# Refining a helical minibinder against a Xenorhabdus antirestriction protein

The starting design was a 63-residue minibinder that laid two helices against an antirestriction protein from Xenorhabdus.

Target sequence, possibly one domain of the protein: MPNNEHIMLDSLALSAVFPDKTPLERLFLGFLLANTASTLCGDYQPEQWVSRQISESLTYLVPTRAETYSVYLPDTQLTVTLSADAFGLAVT

Starting binder sequence: NIFEFFKKRRRKKVDIYIKAFAKAIGLSPEIVKKLEKRLKKALKEFLDRLDEIYEAAKEKNLI

Predicted starting complex, target first:
Amino acid sequence: MPNNEHIMLDSLALSAVFPDKTPLERLFLGFLLANTASTLCGDYQPEQWVSRQISESLTYLVPTRAETYSVYLPDTQLTVTLSADAFGLAVT
Amino acid sequence: NIFEFFKKRRRKKVDIYIKAFAKAIGLSPEIVKKLEKRLKKALKEFLDRLDEIYEAAKEKNLI
Repeated sequence: MPNNEHIMLDSLALSAVFPDKTPLERLFLGFLLANTASTLCGDYQPEQWVSRQISESLTYLVPTRAETYSVYLPDTQLTVTLSADAFGLAVT
Repeated sequence: NIFEFFKKRRRKKVDIYIKAFAKAIGLSPEIVKKLEKRLKKALKEFLDRLDEIYEAAKEKNLI
């Protein structure tokens, strides 16, 4: 299992996405999101993520290392290039 | 679709994910047993909200 502790360590972004959760619950959910990122992006490396607001009450995470990511889509078994926003939404 | 794929995977493997999480941050089995129900509830609430996030993203042409 890859080490995705950087997503779990970005407490500001997690607090924006999960404002009604305790710190432990946020760490758990962040751990799951990091697992998704590693699954989707085979060359994924730990990095900083920020929150971005879709609407008044909805927020998602966006990775900051690159503008695009090479992402494996398990339902089609194809690899595509996604923007940082699209990849962040897929992880979330 | 990828949204439904991970939603199902998270539900199906929640016990596995809780054990992996506990190992990663060093929680004892006794503490894990006490927190397990709370962590499962937190995941369920997150998954119930995902439809709203996905629809908003489609309206904004982000996906």

The binder's first helix lay along the target's Phe28, Phe31, Leu32, Thr36 and Leu40. Its second ran from the target's Leu24 and Glu25 past Thr92 to Leu58 and Ile54, ending in a tail beside the target's Leu89.

Every structure and binding outcome here was computed, not measured. Each design was made from, and compared with, the best so far, called the incumbent.

## Ile53Leu

The binder's Ile53, on the second helix, rested against the target's Leu58. Predicted affinity for the Ile53Leu variant went up. Leucine reached the target's Tyr60, Leu89 and Thr92 instead, suggesting that a side chain of equal size, branched farther from the backbone, fitted this largely nonpolar patch better. This design became the incumbent.

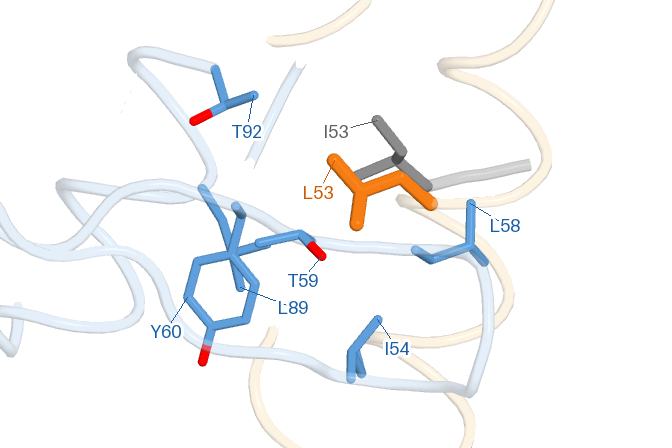
Ile53Leu, with the old side chain gray, the new one orange, and target residues including Leu58, Tyr60, Leu89 and Thr92 blue. Here and below, any dashes link polar atoms that lie close in one sampled model; the text counts only contacts that most of the models share.

## Arg10Asn

On the binder's first helix, Arg10 hydrogen-bonded to the target's Thr36 and the backbone of Val91 and Thr92. With Arg10Asn, computed affinity worsened sharply. No reliable bound arrangement emerged, so new contacts could not be read. Asparagine was probably too short to bridge the same partners.

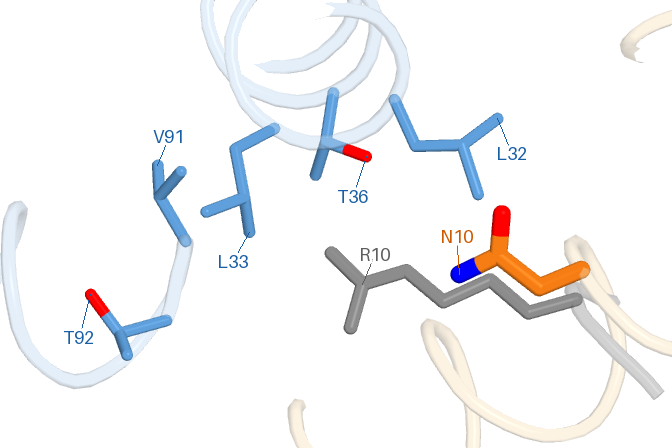
Arg10Asn beside the target's Thr36, Val91 and Thr92.

## Phe6Tyr

The binder's Phe6, on the first helix, touched the target's Thr36, Thr39, Leu40 and Pro74. In the Phe6Tyr variant, the modelled interaction was essentially preserved. Tyrosine kept Thr36 and Leu40, and its hydroxyl apparently added nothing useful to the ring. Phenylalanine stayed.

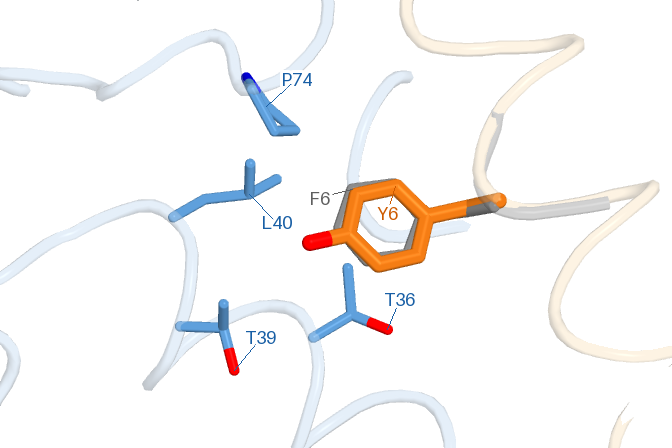
Phe6Tyr among the target's Thr36, Thr39, Leu40 and Pro74.

## Lys60Arg/Leu62Ile

Late in the binder's second helix, Lys60 leaned on the target's Ile54, while Leu62 in the tail met the target's Ile54, Tyr60 and Leu89. With Lys60Arg/Leu62Ile present, the binder's hold was expected to stay about the same. Arginine added a hydrogen bond to Ile54's backbone, and isoleucine lay against the target's Asp85 and Leu89. The new bond may have offset lost packing. Neither replacement was kept.

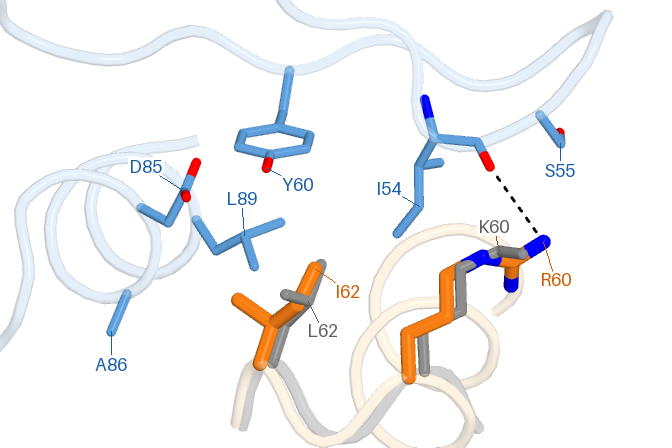
Lys60Arg/Leu62Ile near the target's Ile54, Tyr60, Asp85 and Leu89.

## Arg38His

In the incumbent, Arg38 on the second helix only grazed the target's Thr22 and Glu25. After Arg38His, the binder was predicted to hold on about as tightly as before. Histidine brushed Glu25, so one marginal contact seemed to replace another. Arginine remained.

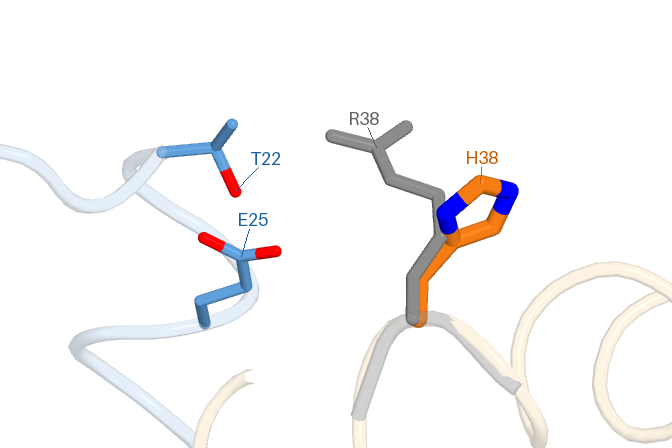
Arg38His beside the target's Thr22 and Glu25.

## Arg10Gln/Ala56Ser

The binder's Arg10 bridged the target's Thr36, Val91 and Thr92, and its second-helix Ala56 touched the target's Ile54. The Arg10Gln/Ala56Ser variant lost much of its predicted affinity. Its placement was too uncertain to interpret. Disrupted arginine hydrogen bonds were a plausible cause, although this design could not separate the two replacements.

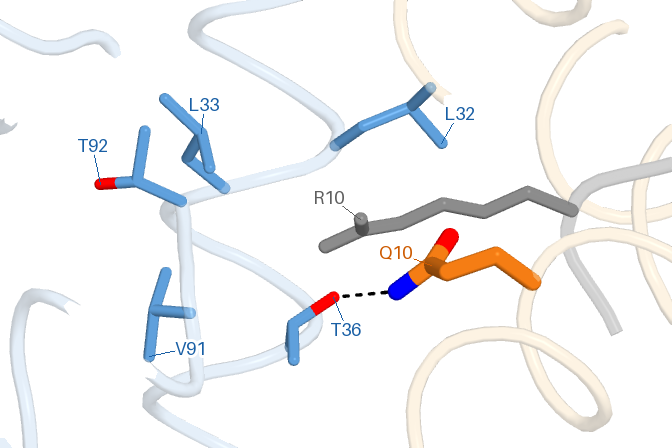
Arg10Gln near the target's Thr36, Val91 and Thr92.

## Leu62Tyr

The binder's Leu62 sat against the target's Ile54, Tyr60 and Leu89. Predicted affinity for the Leu62Tyr variant went down. Tyrosine retained only Ile54, and some packing elsewhere disappeared. The rigid ring probably could not settle where leucine had, and the incumbent stood.

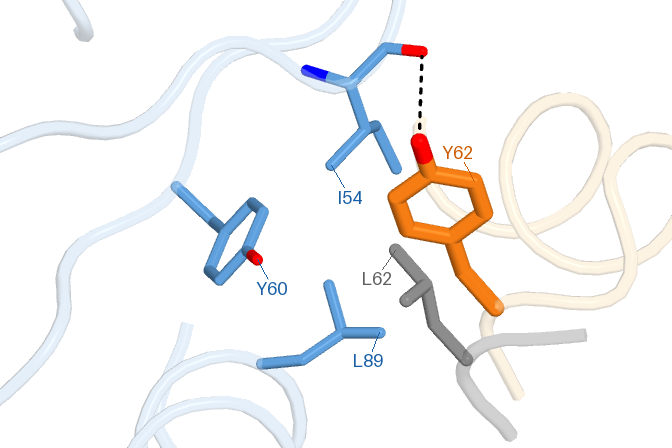
Leu62Tyr with the target's Ile54, Tyr60 and Leu89.

## Phe46His/Ala56Leu

On the binder's second helix, Phe46 contacted the target's Phe18, Leu29, Leu33 and Thr92, and Ala56 met the target's Ile54. With Phe46His/Ala56Leu, computed affinity improved. Histidine gave up both leucines but kept Phe18 and Thr92, hydrogen-bonding to the latter's backbone. Leu56 offered Ile54 a larger nonpolar surface. Either replacement could have supplied the gain, and both entered the incumbent.

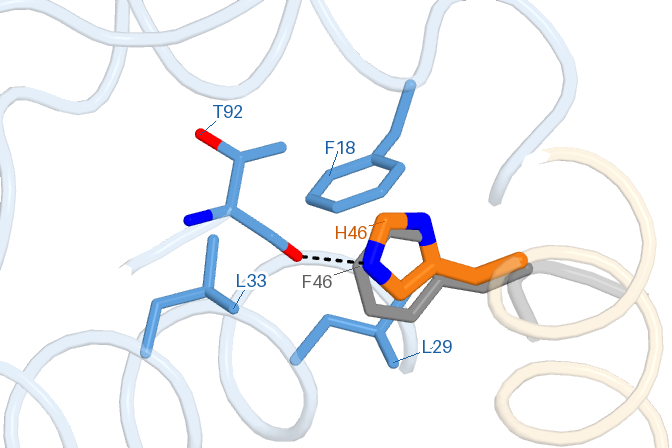
Phe46His among the target's Phe18, Leu29, Leu33 and Thr92.

## Ile18Thr/Leu39Gly

The binder's Ile18 and Leu39, one on each helix, both pressed on the target's Phe28, with Leu39 also touching its Glu25. In the Ile18Thr/Leu39Gly variant, the modelled interaction was greatly weakened. Both new residues merely skimmed Phe28. Uncovering that ring was probably costly, and glycine may also have destabilized the helix.

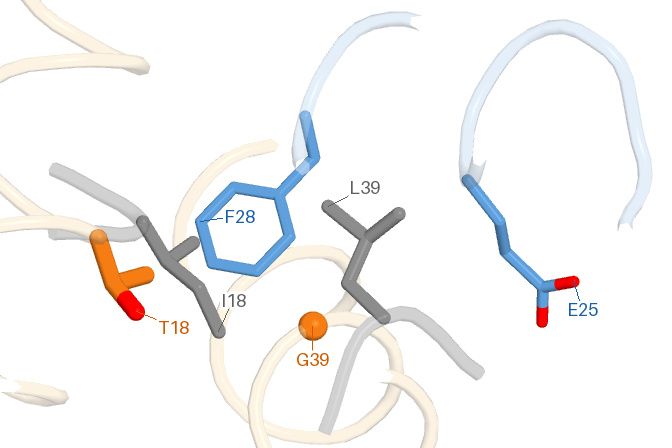
Ile18Thr/Leu39Gly beside the target's Glu25 and Phe28.

## Leu53Trp

The incumbent's Leu53 nestled against the target's Tyr60 and Leu89. With Leu53Trp present, the binder's hold was expected to loosen considerably. Tryptophan touched the target's Ile54, Leu58 and Leu89 but left Tyr60, and the binder's Glu52 lost contact with Leu58. The bulky ring likely disturbed the fit, and leucine stayed.

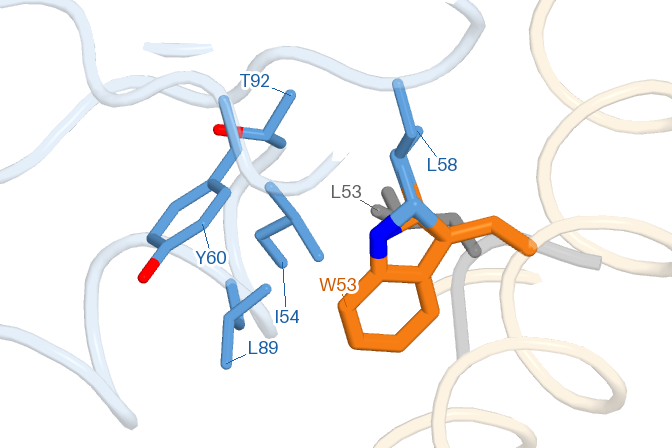
Leu53Trp among the target's Ile54, Leu58, Tyr60 and Leu89.

## Ile2Leu/Leu62Phe

At opposite ends of the binder chain, Ile2 touched the target's Leu73, and Leu62 met the target's Tyr60, Asp85 and Leu89. After Ile2Leu/Leu62Phe, the binder was predicted to hold on far more loosely than the incumbent. Leu2 kept Leu73, whereas Phe62 left Leu89 and lay against the target's Arg52, Ile54 and Tyr60. The resemblance to Leu62Tyr pointed to the ring, without clearing Ile2Leu.

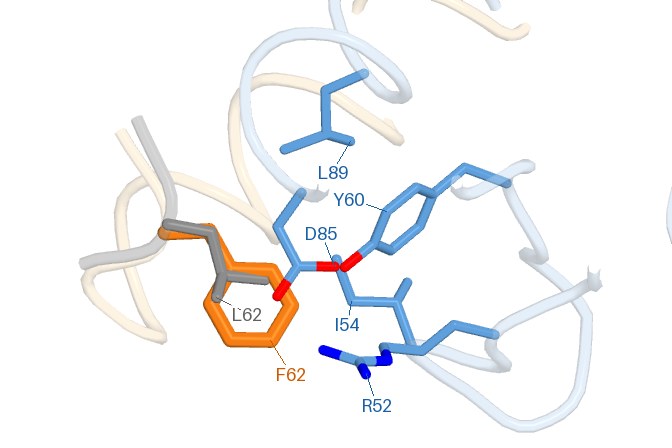
Leu62Phe near the target's Arg52, Ile54, Tyr60, Asp85 and Leu89.

## Arg10His/Ile63Trp

The binder's Arg10 bonded to the target's Thr36, Val91 and Thr92, while its terminal Ile63 rested on the target's Ala86 and Leu89. With Arg10His/Ile63Trp, computed affinity worsened greatly. Histidine touched the target's Leu32 and Thr36 but made none of arginine's hydrogen bonds. Tryptophan added the target's Ala90, which apparently could not compensate, if it helped at all.

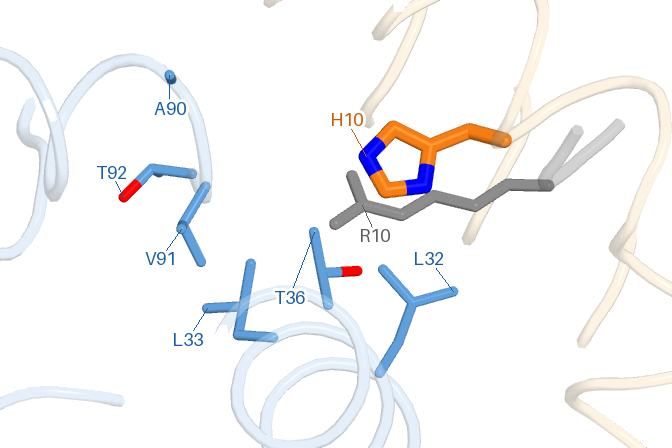
Arg10His beside the target's Leu32, Thr36, Val91 and Thr92.

## His46Leu/Tyr54Ile

The binder's His46 touched the target's Phe18 and bonded to Thr92's backbone, while Tyr54, on the same helix, grazed the target's Leu89, Ala90 and Thr92. In the His46Leu/Tyr54Ile variant, the modelled interaction was severely weakened. Leucine kept the packing without the hydrogen bond, isoleucine made no lasting contact, and the binder's Arg10 lost its bond to the target's Thr36. Lost polar contacts may have mattered, but neither replacement was tested alone.

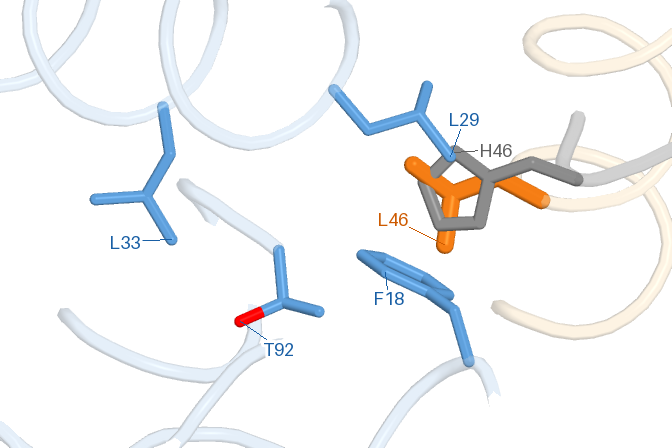
His46Leu among the target's Phe18, Leu29, Leu33 and Thr92.

## Ala24Tyr

The binder's Ala24, on the first helix, lay against the target's Phe31. The Ala24Tyr variant roughly kept its predicted affinity. Tyrosine additionally reached the target's Ile7, but the binder's Ile25 came away from the target's Leu27, possibly an even trade. Alanine was retained.

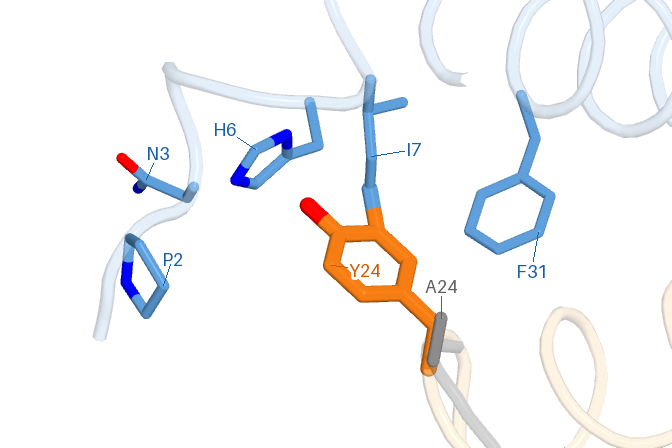
Ala24Tyr near the target's Ile7 and Phe31.

## Arg49Tyr

On the binder's second helix, Arg49 hydrogen-bonded to the backbone of the target's Ser57. Predicted affinity for the Arg49Tyr variant went up. Tyrosine lay on the target's Leu58 and bonded to the backbone of Thr59, probably suiting this strand by combining packing with a polar contact. Nearby, the binder's Tyr54 gained packing and a hydrogen bond with the target's Leu89. This design became the incumbent.

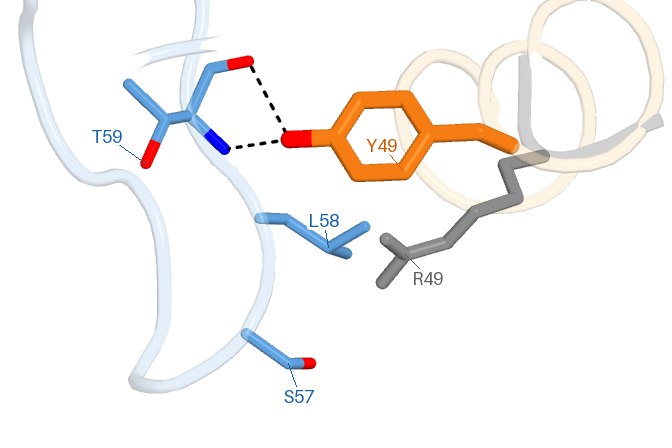
Arg49Tyr alongside the target's Ser57, Leu58 and Thr59.

## Arg10Gln

The binder's Arg10 still linked the target's Thr36 to the backbone of Val91 and Thr92. With Arg10Gln alone, computed affinity worsened steeply. Glutamine bonded to Thr36 but missed the backbone, suggesting that the site called for arginine's long reach and positively charged, hydrogen-bond-donating tip. Arginine stayed.

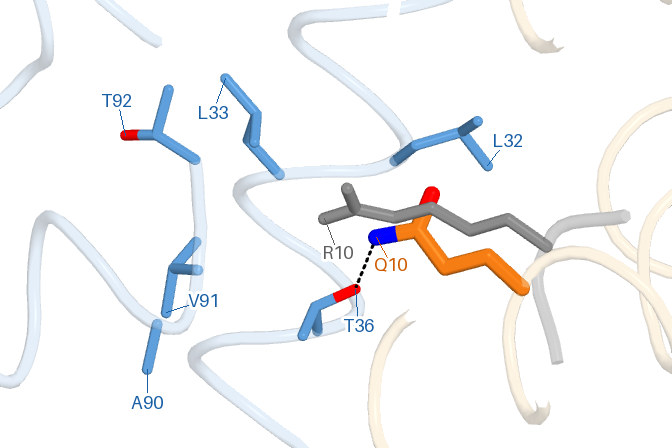
Arg10Gln with the target's Thr36, Ala90, Val91 and Thr92.

## Tyr17Asn

The binder's Tyr17, on the first helix, leaned on the target's Leu32. In the Tyr17Asn variant, the modelled interaction was broadly preserved. Asparagine still touched Leu32, so the ring seemed dispensable. The replacement was not carried forward.

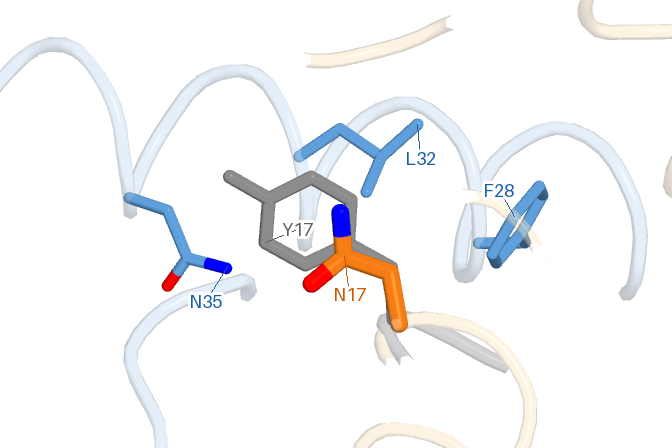
Tyr17Asn near the target's Phe28, Leu32 and Asn35.

## The best design: Phe46His/Arg49Tyr/Ile53Leu/Ala56Leu

The best design carried Phe46His/Arg49Tyr/Ile53Leu/Ala56Leu, all on the second helix. It was predicted to bind far better than the starting design, with a confidently modelled interface.

Final binder sequence: NIFEFFKKRRRKKVDIYIKAFAKAIGLSPEIVKKLEKRLKKALKEHLDYLDELYELAKEKNLI

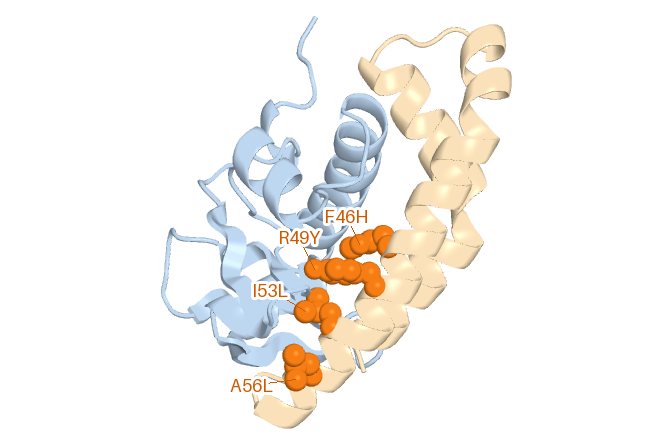
The whole final complex, with the target pale blue, the binder pale orange and the side chains that differ from the start as orange spheres.

## What this target wanted from a binder

The predictions most consistently favored arginine at binder position 10, bonded to the target's Thr36 and the backbone of Val91 and Thr92. Every design lacking it fared far worse. They also favored keeping the nonpolar pair at positions 18 and 39 over the target's Phe28.

Along the second helix, they favored tyrosine at 49 against the target's Leu58 and Thr59, and leucine at 53 against its Tyr60 and Leu89. Histidine at 46, bonding to the target's Thr92, and leucine at 56, covering its Ile54, were supported as a pair.

The predictions argued against tryptophan at 53, aromatic rings in place of an aliphatic side chain at 62, and making 46 and 54 aliphatic together. Binder positions 6, 17, 24, 38 and 60 tolerated the replacements tried, without a clear predicted gain.